Mutating an antibody Fv against a bacterial VOC domain protein

The binder covers a patch made of two stretches of a bacterial VOC domain-containing protein. One is a loop bearing threonines and an aspartate. The other is a short, alanine-rich helix with acidic loops on either side. All structures and outcomes here are model predictions, and none has been measured in an experiment.

Target sequence: MPVVGIGGVFFRARDPKALLQWYQSHLGIMTTDDYQWRQAAGPTVFMPFSETTDYFPADKPWMMNFRVTELDALLASLRAAGIDVTTDAAWDTPETGRFARIIDPEGNPVELWEPPAA

Starting Fv: VH: QVQLTESGPGLVAPSQSLSITCTVSGFSLTDKNVHWVRQPPGKGLEWLVVITSTDKKAYNSALKSRLSISKDNSKSQVFLKMNSLQTDDTAMYYCARGDVMFYWGQGTTLTVSS VL: DIELTQSPATLSVTPGDSVSLSCRASQSVFIDLHWYQQKSHESPRLLIKYAKLRISGIPSRFSGSGSGTDFTLSINSVETEDFGMYFCQQDDSYPYTFGGGTKLEIK

Structure prediction before any mutation:
Amino acid sequence: MPVVGIGGVFFRARDPKALLQWYQSHLGIMTTDDYQWRQAAGPTVFMPFSETTDYFPADKPWMMNFRVTELDALLASLRAAGIDVTTDAAWDTPETGRFARIIDPEGNPVELWEPPAA
Amino acid sequence: QVQLTESGPGLVAPSQSLSITCTVSGFSLTDKNVHWVRQPPGKGLEWLVVITSTDKKAYNSALKSRLSISKDNSKSQVFLKMNSLQTDDTAMYYCARGDVMFYWGQGTTLTVSS
Amino acid sequence: DIELTQSPATLSVTPGDSVSLSCRASQSVFIDLHWYQQKSHESPRLLIKYAKLRISGIPSRFSGSGSGTDFTLSINSVETEDFGMYFCQQDDSYPYTFGGGTKLEIK
């Protein structure tokens, strides 16, 4: 199987340095000098949605979803930093886990996902 | 808190037109899809129409010629209109939010009677 | 239009019994099938989304299964608060459609 995983996520930013620093500071995404991030092993969801979905904004063809441990602690940290956190009773299930949403400084929605315990 | 509240005329004569309003709070109509669903007394649920966050629309096939839907994003209101009412249009009318309909209003009763 | 056929129309049971409610689609809806409960004088409540994903807060005695055309809602050890109507609904394609419902009632 020649395809073995997602090798990168590339996105446009008005201020790439400031945006990368924001992700580092608030989500702990620590990249090397060549932008590599060594993420923990775990499931990756690859799911196309209908074009009429309202699961994420219609003007965004993609939404980033980050796998998280200890979601409640992360949300408390984000709120203490003045970042608005959205939750929704419609998102969580025992089978898929727990979800929250934030918006980065450039208006991109970001989903935070804590999978169920094994 | 996500809330949806339906309001309408209650009683309407046959052949007249229905206009009912879904007033929403806790979210923006530019972010979420809103559906109308009805339920005749003692019967099942019938999906009527959706208006999407970007104003696209889809209709129940049997009722399409009589239905229209619109919204006013600044007022947080969705409007359902239905023409040529008959007595079998008597039902509870609900609005519901989401790609999957998780949030529902309490419904408003429409009676079509002479 | 995709027709959803629910069976049986009525289930009469004693609390503590386990039951299965069937929903059959006239064509494949993949996993785009959702289950709702409706008690007397209340709005529908979403129980299961995408055939098997139980909404948080819904008791674990409820489970969903199936894909394609054949779907089942199971209730293990029915409790008195479970009596009411149950509907399946597909959103695989417009127009969205509901099944005719199954009434769960006390024997």
């Amino acid at each position: 199987m020649p395809v073995v995983g997602i090798g990168g996520v590339f996105f446009r930013a008005r201020d790439p340095k400031a945006l990368l620093q924001w992700y580092q500071s608030h989500l702990g995404i620590m990249t090397t000098d060549d932008y590599q991030w060594r993420q923990a092993a775990g499931p990756t969801v690859f799911m196309p949605f209908s074009e009429t979905t309202d699961y994420f904004p219609a003007d965004k063809p993609w939404m980033m979803n980050f796998r998280v441990t200890e979601l409640d602690a992360l949300l408390a940290s984000l709120r203490a930093a003045g970042i608005d956190v959205t939750t929704d009773a419609a998102w969580d299930t025992p089978e898929t886990g727990r979800f929250a949403r934030i918006i980065d400084p450039e208006g991109n929605p970001v989903e935070l996902w804590e999978p169920p315990a094994a | 808190q996500v809330q949806l509240t339906e309001s309408g005329p209650g009683l309407v004569a046959p052949s007249q037109s229905l206009s009912i309003t879904c007033t929403v709070s806790g979210f923006s109509l530019t972010d979420k899809n809103v559906h109308w669903v009805r339920q005749p007394p003692g019967k099942g649920l019938e999906w009527l129409v959706v208006i999407t966050s970007t104003d696209k629309k889809a209709y129940n096939s049997a009722l399409k010629s009589r239905l229209s839907i619109s919204k006013d994003n600044s007022k947080s209101q969705v409007f359902l209109k239905m023409n040529s009412l008959q007595t079998d249009d008597t039902a509870m009318y609900y609005c519901a939010r989401g790609d999957v309909m998780f949030y529902w209003g309490q419904g408003t009763t429409l009676t079509v009677s002479s | 239009d995709i027709e959803l056929t629910q069976s049986p129309a009525t289930l009469s049971v004693t609390p503590g019994d386990s039951v299965s409610l069937s929903c059959r689609a006239s064509q494949s809806v993949f996993i785009d099938l959702h289950w709702y409960q409706q008690k007397s004088h209340e709005s529908p409540r979403l129980l299961i989304k995408y055939a098997k994903l139980r909404i948080s807060g819904i008791p674990s005695r409820f489970s969903g299964s199936g894909s394609g055309t054949d779907f089942t809602l199971s209730i293990n050890s029915v409790e008195t608060e479970d009596f009411g109507m149950y509907f399946c609904q597909q959103d695989d394609s417009y127009p969205y459609t509901f099944g005719g419902g199954t009434k769960l009632e006390i024997k």

H: and L: mark the binder's heavy and light chains, and residues without a prefix belong to the target. Numbering runs sequentially along each chain and follows no antibody scheme.

At the start, H:K32, H:N33 and H:D99 gather around D54, while H:N33 and L:Y94 hydrogen bond to T52. On the other stretch, H:R97 and H:Y103 hold D88, H:F102 rests on A89 and A90, and L:K49 bonds to the A90 backbone. CDR-L2 lies along D92 to T96. Each mutant is built on the best design so far and compared with it.

The first mutant combines H:D31->Y, L:R54->K, L:S56->H and L:Y94->D. H:D31 grazes D54, L:R54 skims D92 to P94, L:S56 hydrogen bonds to the D92 backbone, and L:Y94 bonds to T52. Predicted affinity decreases sharply, and the starting design stays. The model cannot place this mutant reliably. Disturbing polar contacts on both stretches while bringing an aspartate toward an acidic loop may be too much, but no single mutation can be blamed.

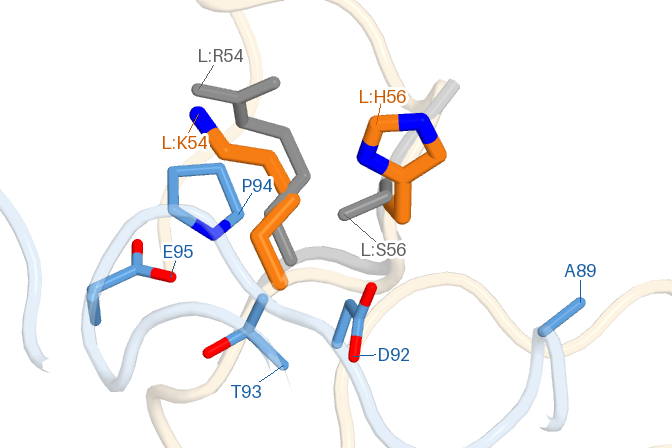
L:S56->H and L:R54->K beside A89 and D92 to E95, with old side chains in gray, new ones in orange and target residues in blue. The close-ups each come from a single predicted structure, whose polar contacts are dashed; the discussion ignores those that don't recur across predictions.

L:K52->Y replaces a CDR-L2 lysine that only brushes E95. The mutation is predicted to diminish binding and is dropped. The tyrosine makes equally little contact, although L:R54 gains a backbone hydrogen bond to E95. A positive charge near this glutamate may help even without a salt bridge.

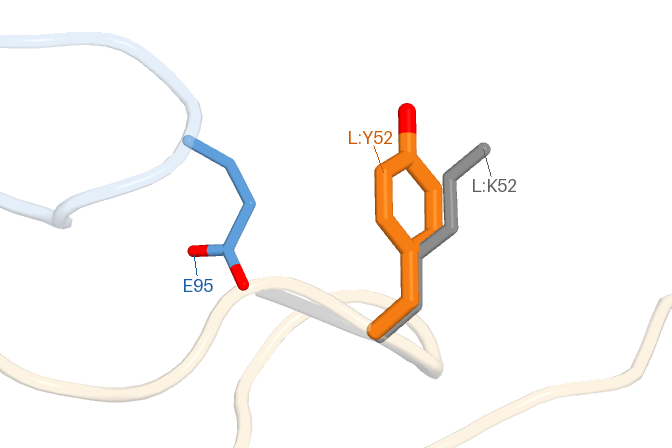
L:K52->Y next to E95.

L:I31->L changes a CDR-L1 residue that has no lasting contact with the target. This mutant comes out ahead in the prediction and becomes the best design so far. The leucine does not reach the target either, so the contacts offer no explanation. An effect on the loop's own shape is possible.

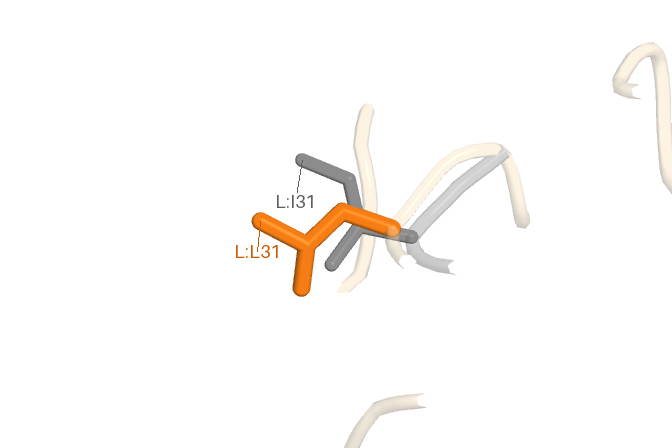
L:I31->L, with no target residue near enough to draw.

H:D55->S and L:V29->I alter positions in CDR-H2 and CDR-L1, neither in steady contact with the target. Predicted affinity is essentially unchanged, and the pair is not kept. Both new side chains also stay clear of the interface, which probably accounts for the indifference.

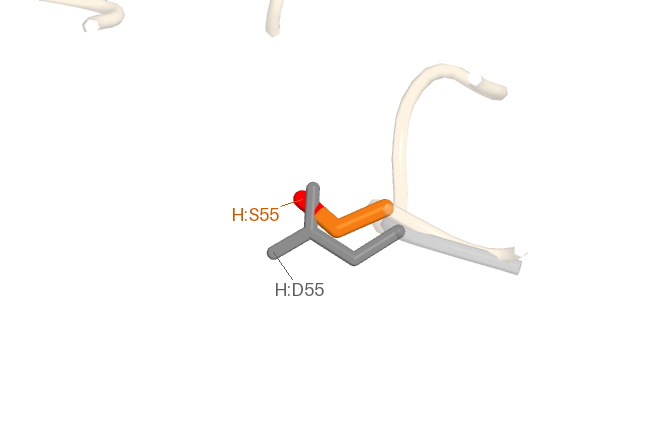
H:D55->S, with no target residue in close range.

L:Y94->F removes the hydroxyl from the CDR-L3 tyrosine that hydrogen bonds to T52. The mutant comes out level in the prediction, so the tyrosine stays. Phenylalanine makes only glancing contact with T52. The lost bond seems to be worth little, perhaps because water can satisfy an exposed threonine just as well.

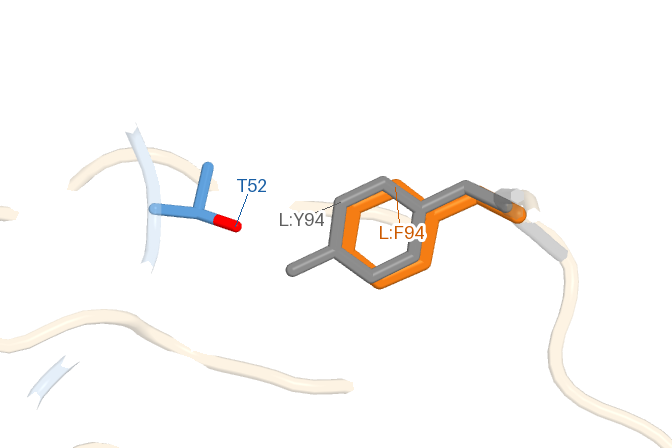
L:Y94->F next to T52.

H:S53->R comes together with L:S56->T. The heavy-chain serine sits at the edge of A58, and the light-chain serine bonds to the D92 backbone. Predicted affinity decreases, and both serines remain. The threonine preserves the D92 contacts. The arginine bonds to the backbone of T53 and F56 and lies against D54, P57 and A58. Fitting so long a side chain against the loop may cost more than these contacts return, though the threonine could share the blame.

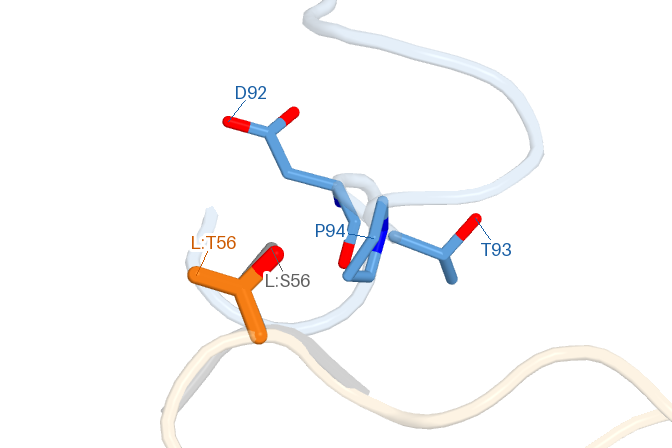
L:S56->T beside D92, T93 and P94.

L:L53->F puts an aromatic ring in place of the leucine that rests on T93, E95 and T96. The mutant falls behind in the prediction and is set aside. Phenylalanine touches the same residues, so the contacts alone do not explain the loss. A broad, rigid ring may fit this polar stretch less comfortably than leucine.

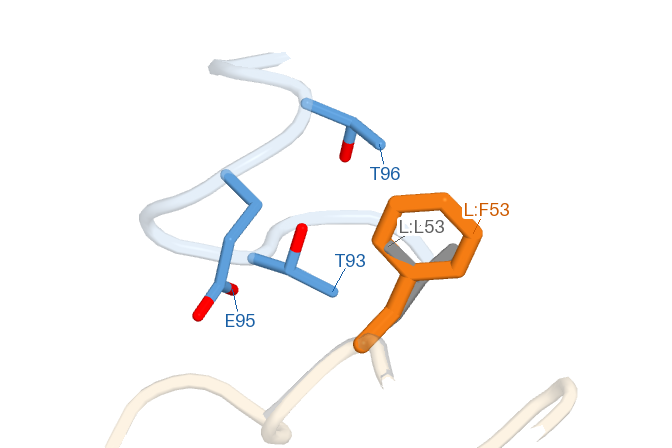
L:L53->F against T93, E95 and T96.

H:S53->Y changes only the CDR-H2 serine that grazes A58. It is predicted to diminish binding greatly, and the serine stays. The tyrosine presses against D54 and A58 and bonds to the backbone of F56 and A58. As with arginine, added contacts accompany a poorer result, suggesting that bulk here crowds the loop that carries D54.

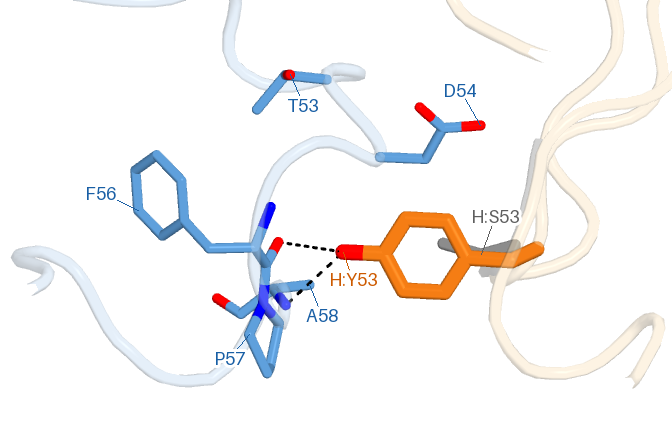
H:S53->Y beside T53, D54 and F56 to A58.

The next mutant carries H:D31->E, H:T54->I, H:K56->R and H:G98->D. H:D31 and H:G98 lightly touch D54, H:T54 brushes A58, and H:K56 forms a salt bridge with E51. Predicted affinity decreases, and none is carried forward. The glutamate and isoleucine remain peripheral, while the arginine keeps the salt bridge and also leans on T52. H:D98 places a negative charge close to D54. That repulsion is the likeliest cause, although it is not tested alone.

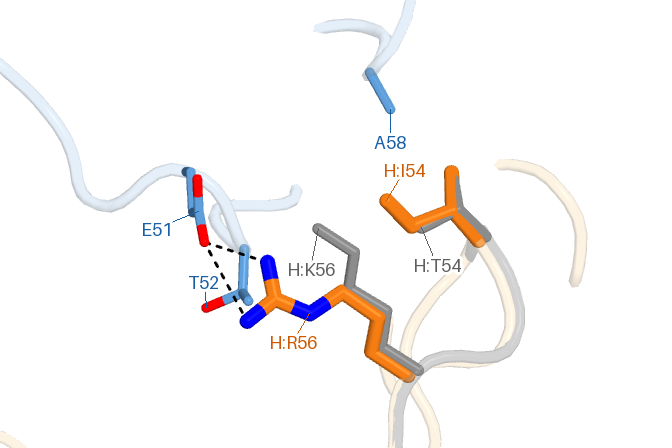
H:K56->R and H:T54->I near E51, T52 and A58.

H:A58->Y and L:F30->G change two residues that make no consistent contact with the target. The pair is predicted to boost binding, and both join L:I31->L in the best design so far. The new tyrosine lies against T52, while the glycine remains out of contact. A ring can plausibly reach the threonine where alanine falls short, but removing the CDR-L1 phenylalanine may contribute too.

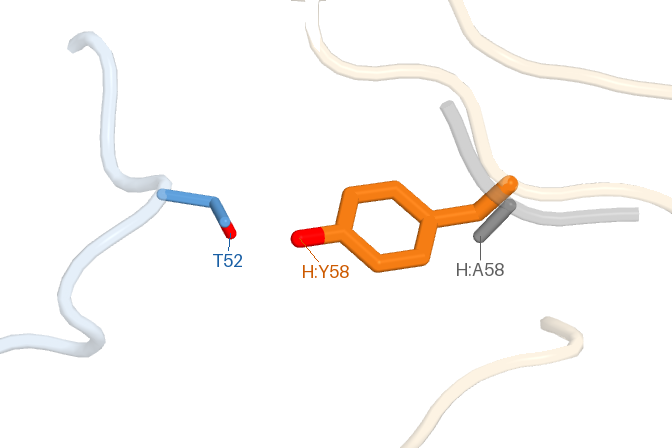
H:A58->Y next to T52.

H:D99->L and H:F102->D both fall in CDR-H3. H:D99 hydrogen bonds to T53 and D54, despite sharing the latter's charge, and H:F102 covers A89 and A90. The mutant comes out far behind in the prediction and is discarded. No dependable pose emerges. Leucine cannot make side-chain hydrogen bonds, and aspartate is a poor partner for alanine methyl groups beside D88, so either mutation could be responsible.

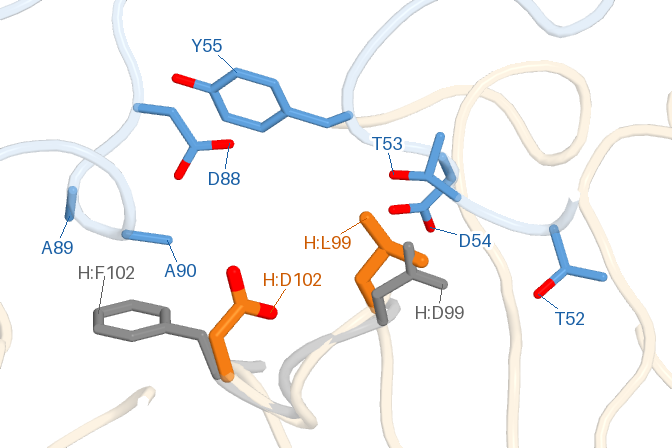
H:D99->L and H:F102->D overlaid on the earlier design's pose, with T52 to Y55 and D88 to A90.

H:D55->S returns, now with H:G98->S, L:I55->M and L:D91->S. Neither aspartate has a steady target contact, H:G98 skims D54, and L:I55 sits loosely by A89, A90, D92 and T93. Predicted affinity increases, and the whole set is carried forward. H:S98 hydrogen bonds to D54 and L:M55 settles onto A90, while H:D99 gives up its T53 contacts and its backbone bond to D54. The other new serines stay off the target. A small donor for the aspartate, a flexible hydrophobe on the helix and less negative charge facing an acidic surface could all help, and their shares cannot be separated.

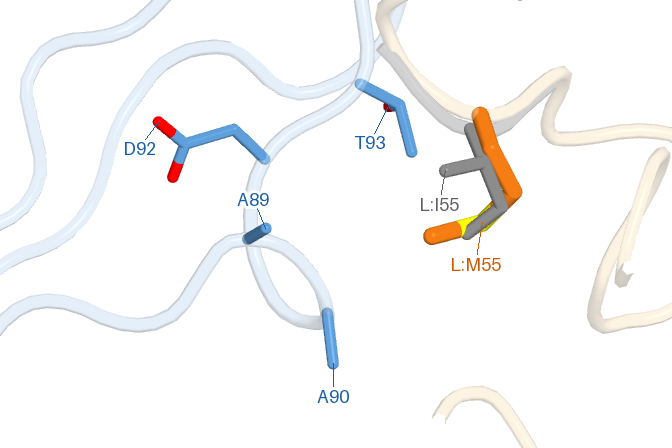
L:I55->M beside A89, A90, D92 and T93.

H:Y58->P and H:S98->L replace the tyrosine on T52 and the serine bonded to D54. Predicted affinity decreases steeply, so both mutations are dropped. Neither new residue holds a contact with the target. H:V100 now meets F49 and Y55, and H:M101 meets W91, but H:R97 loses its salt bridge to D88 and H:F102 leaves A89 and A90. CDR-H3 appears to shift, and its new hydrophobic contacts do not seem to make up for those lost.

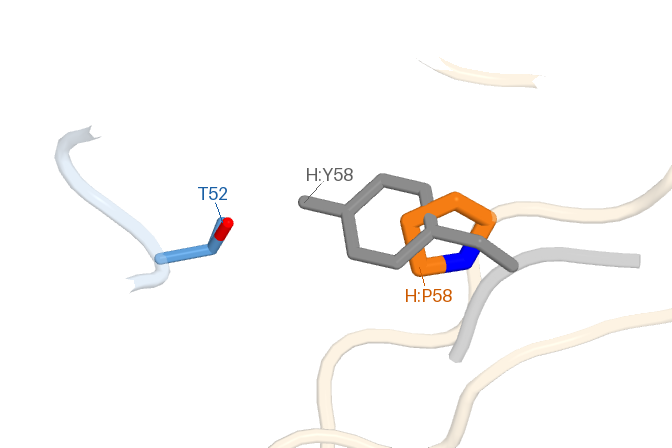
H:Y58->P near T52.

H:S53->T adds a methyl group to the serine bordering A58. Predicted binding holds about steady, and the serine is retained. The threonine lightly touches D54 and A58, and H:K32 loses its bond to the D54 backbone. Taken with the arginine and tyrosine mutants, this suggests that the position tolerates only small side chains.

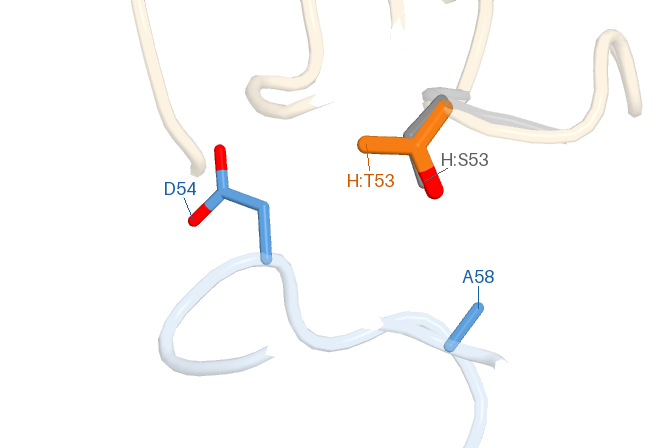
H:S53->T near D54 and A58.

L:S56->R lengthens and charges the residue that bonds to the D92 backbone. The mutant ties in the prediction and is not adopted. Arginine forms a salt bridge with D92 but also comes close to the target's R98. The attraction may be offset by that repulsion and by the loss of the serine's bond.

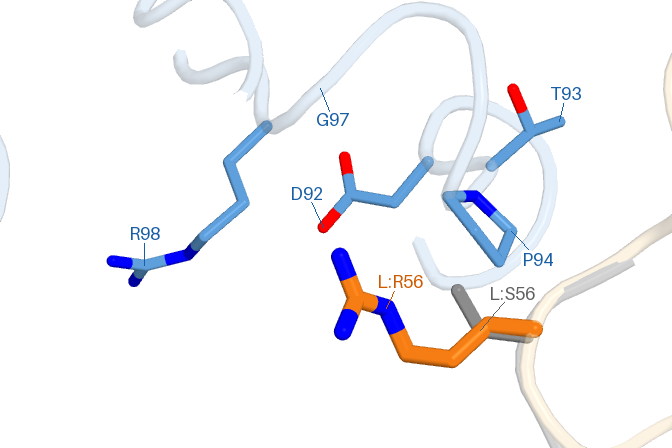
L:S56->R among D92, T93, P94, G97 and R98.

H:Y58->R is paired with L:R54->F. The tyrosine rests on T52, and the light-chain arginine brushes T93 and P94. Together they are predicted to diminish binding, and neither is kept. H:R58 finds no stable contact, whereas L:F54 lies against P94. Losing the ring on T52 is a plausible cost, as in the proline mutant, but so is removing a positive charge near an acidic loop.

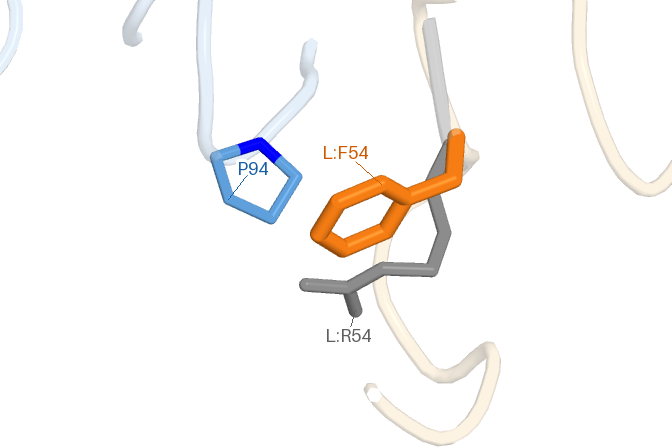
L:R54->F next to P94.

Another mutant combines H:N33->S, H:R97->G, H:F102->M and L:L53->A. H:N33 bonds to the T52 backbone and to D54, H:R97 pairs with D88, H:F102 covers A89 and A90, and L:L53 rests on E95 and T96. It lands far behind in the prediction and is discarded. The model finds no convincing placement for it. Trimming side chains across both stretches probably removes too much support, though the individual costs are unknown.

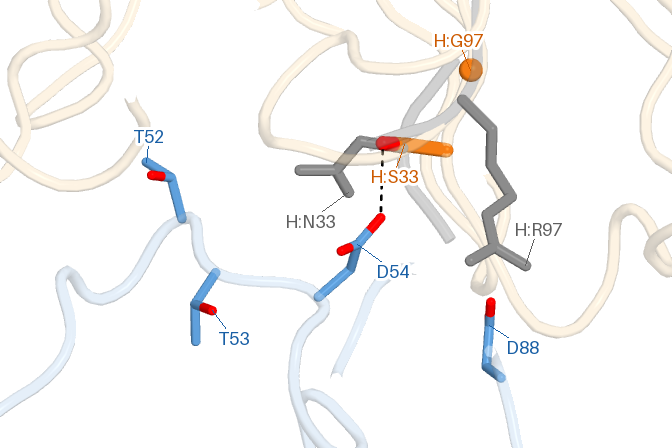
H:N33->S and H:R97->G near T52, T53, D54 and D88.

The best design overall carries H:D55->S, H:A58->Y, H:G98->S, L:F30->G, L:I31->L, L:I55->M and L:D91->S. Its predicted binding is far stronger than that of the starting Fv, and its interface is modelled with confidence.

Final Fv: VH: QVQLTESGPGLVAPSQSLSITCTVSGFSLTDKNVHWVRQPPGKGLEWLVVITSTSKKYYNSALKSRLSISKDNSKSQVFLKMNSLQTDDTAMYYCARSDVMFYWGQGTTLTVSS VL: DIELTQSPATLSVTPGDSVSLSCRASQSVGLDLHWYQQKSHESPRLLIKYAKLRMSGIPSRFSGSGSGTDFTLSINSVETEDFGMYFCQQSDSYPYTFGGGTKLEIK

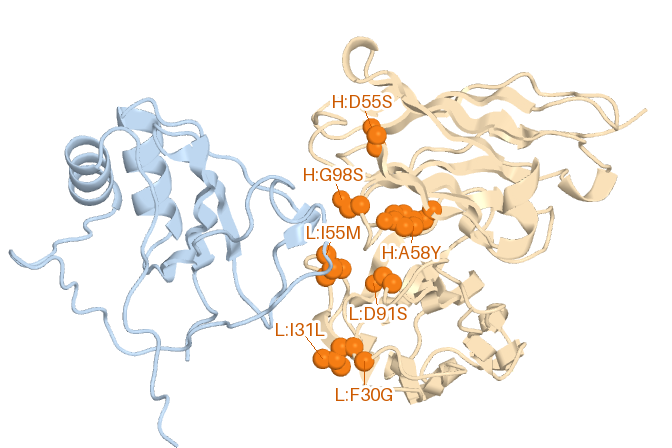
The whole final complex, with the target in pale blue, the binder in pale orange and side chains that differ from the start as orange spheres.

The predictions favor a binder that holds both stretches at once. On the threonine loop, they favor H:K32 and H:N33 bonding to the backbone, a small hydrogen-bond donor at H:98 for D54, and a tyrosine at H:58 against T52. At L:94, tyrosine and phenylalanine do about equally well. On the helical side, the favored design holds D88 with H:R97 and H:Y103, covers the alanines with hydrophobic H:F102 and L:M55, and offers hydrogen bonds to the A90 and D92 backbone from L:K49 and L:S56. Farther along, leucine at L:53 and lysine at L:52 are preferred to aromatic replacements near E95. Many of these preferences come from combined mutations or from residues never varied, so they describe a favored arrangement more firmly than individual requirements.

The predictions argue against bulk at H:53, added negative charge near D54 or the alanine patch, and changes that pull CDR-H3 away from D88, A89 and A90. An extra hydrogen bond or salt bridge is not enough by itself, and appears to help only where the side chain fits without crowding the target or approaching a like charge.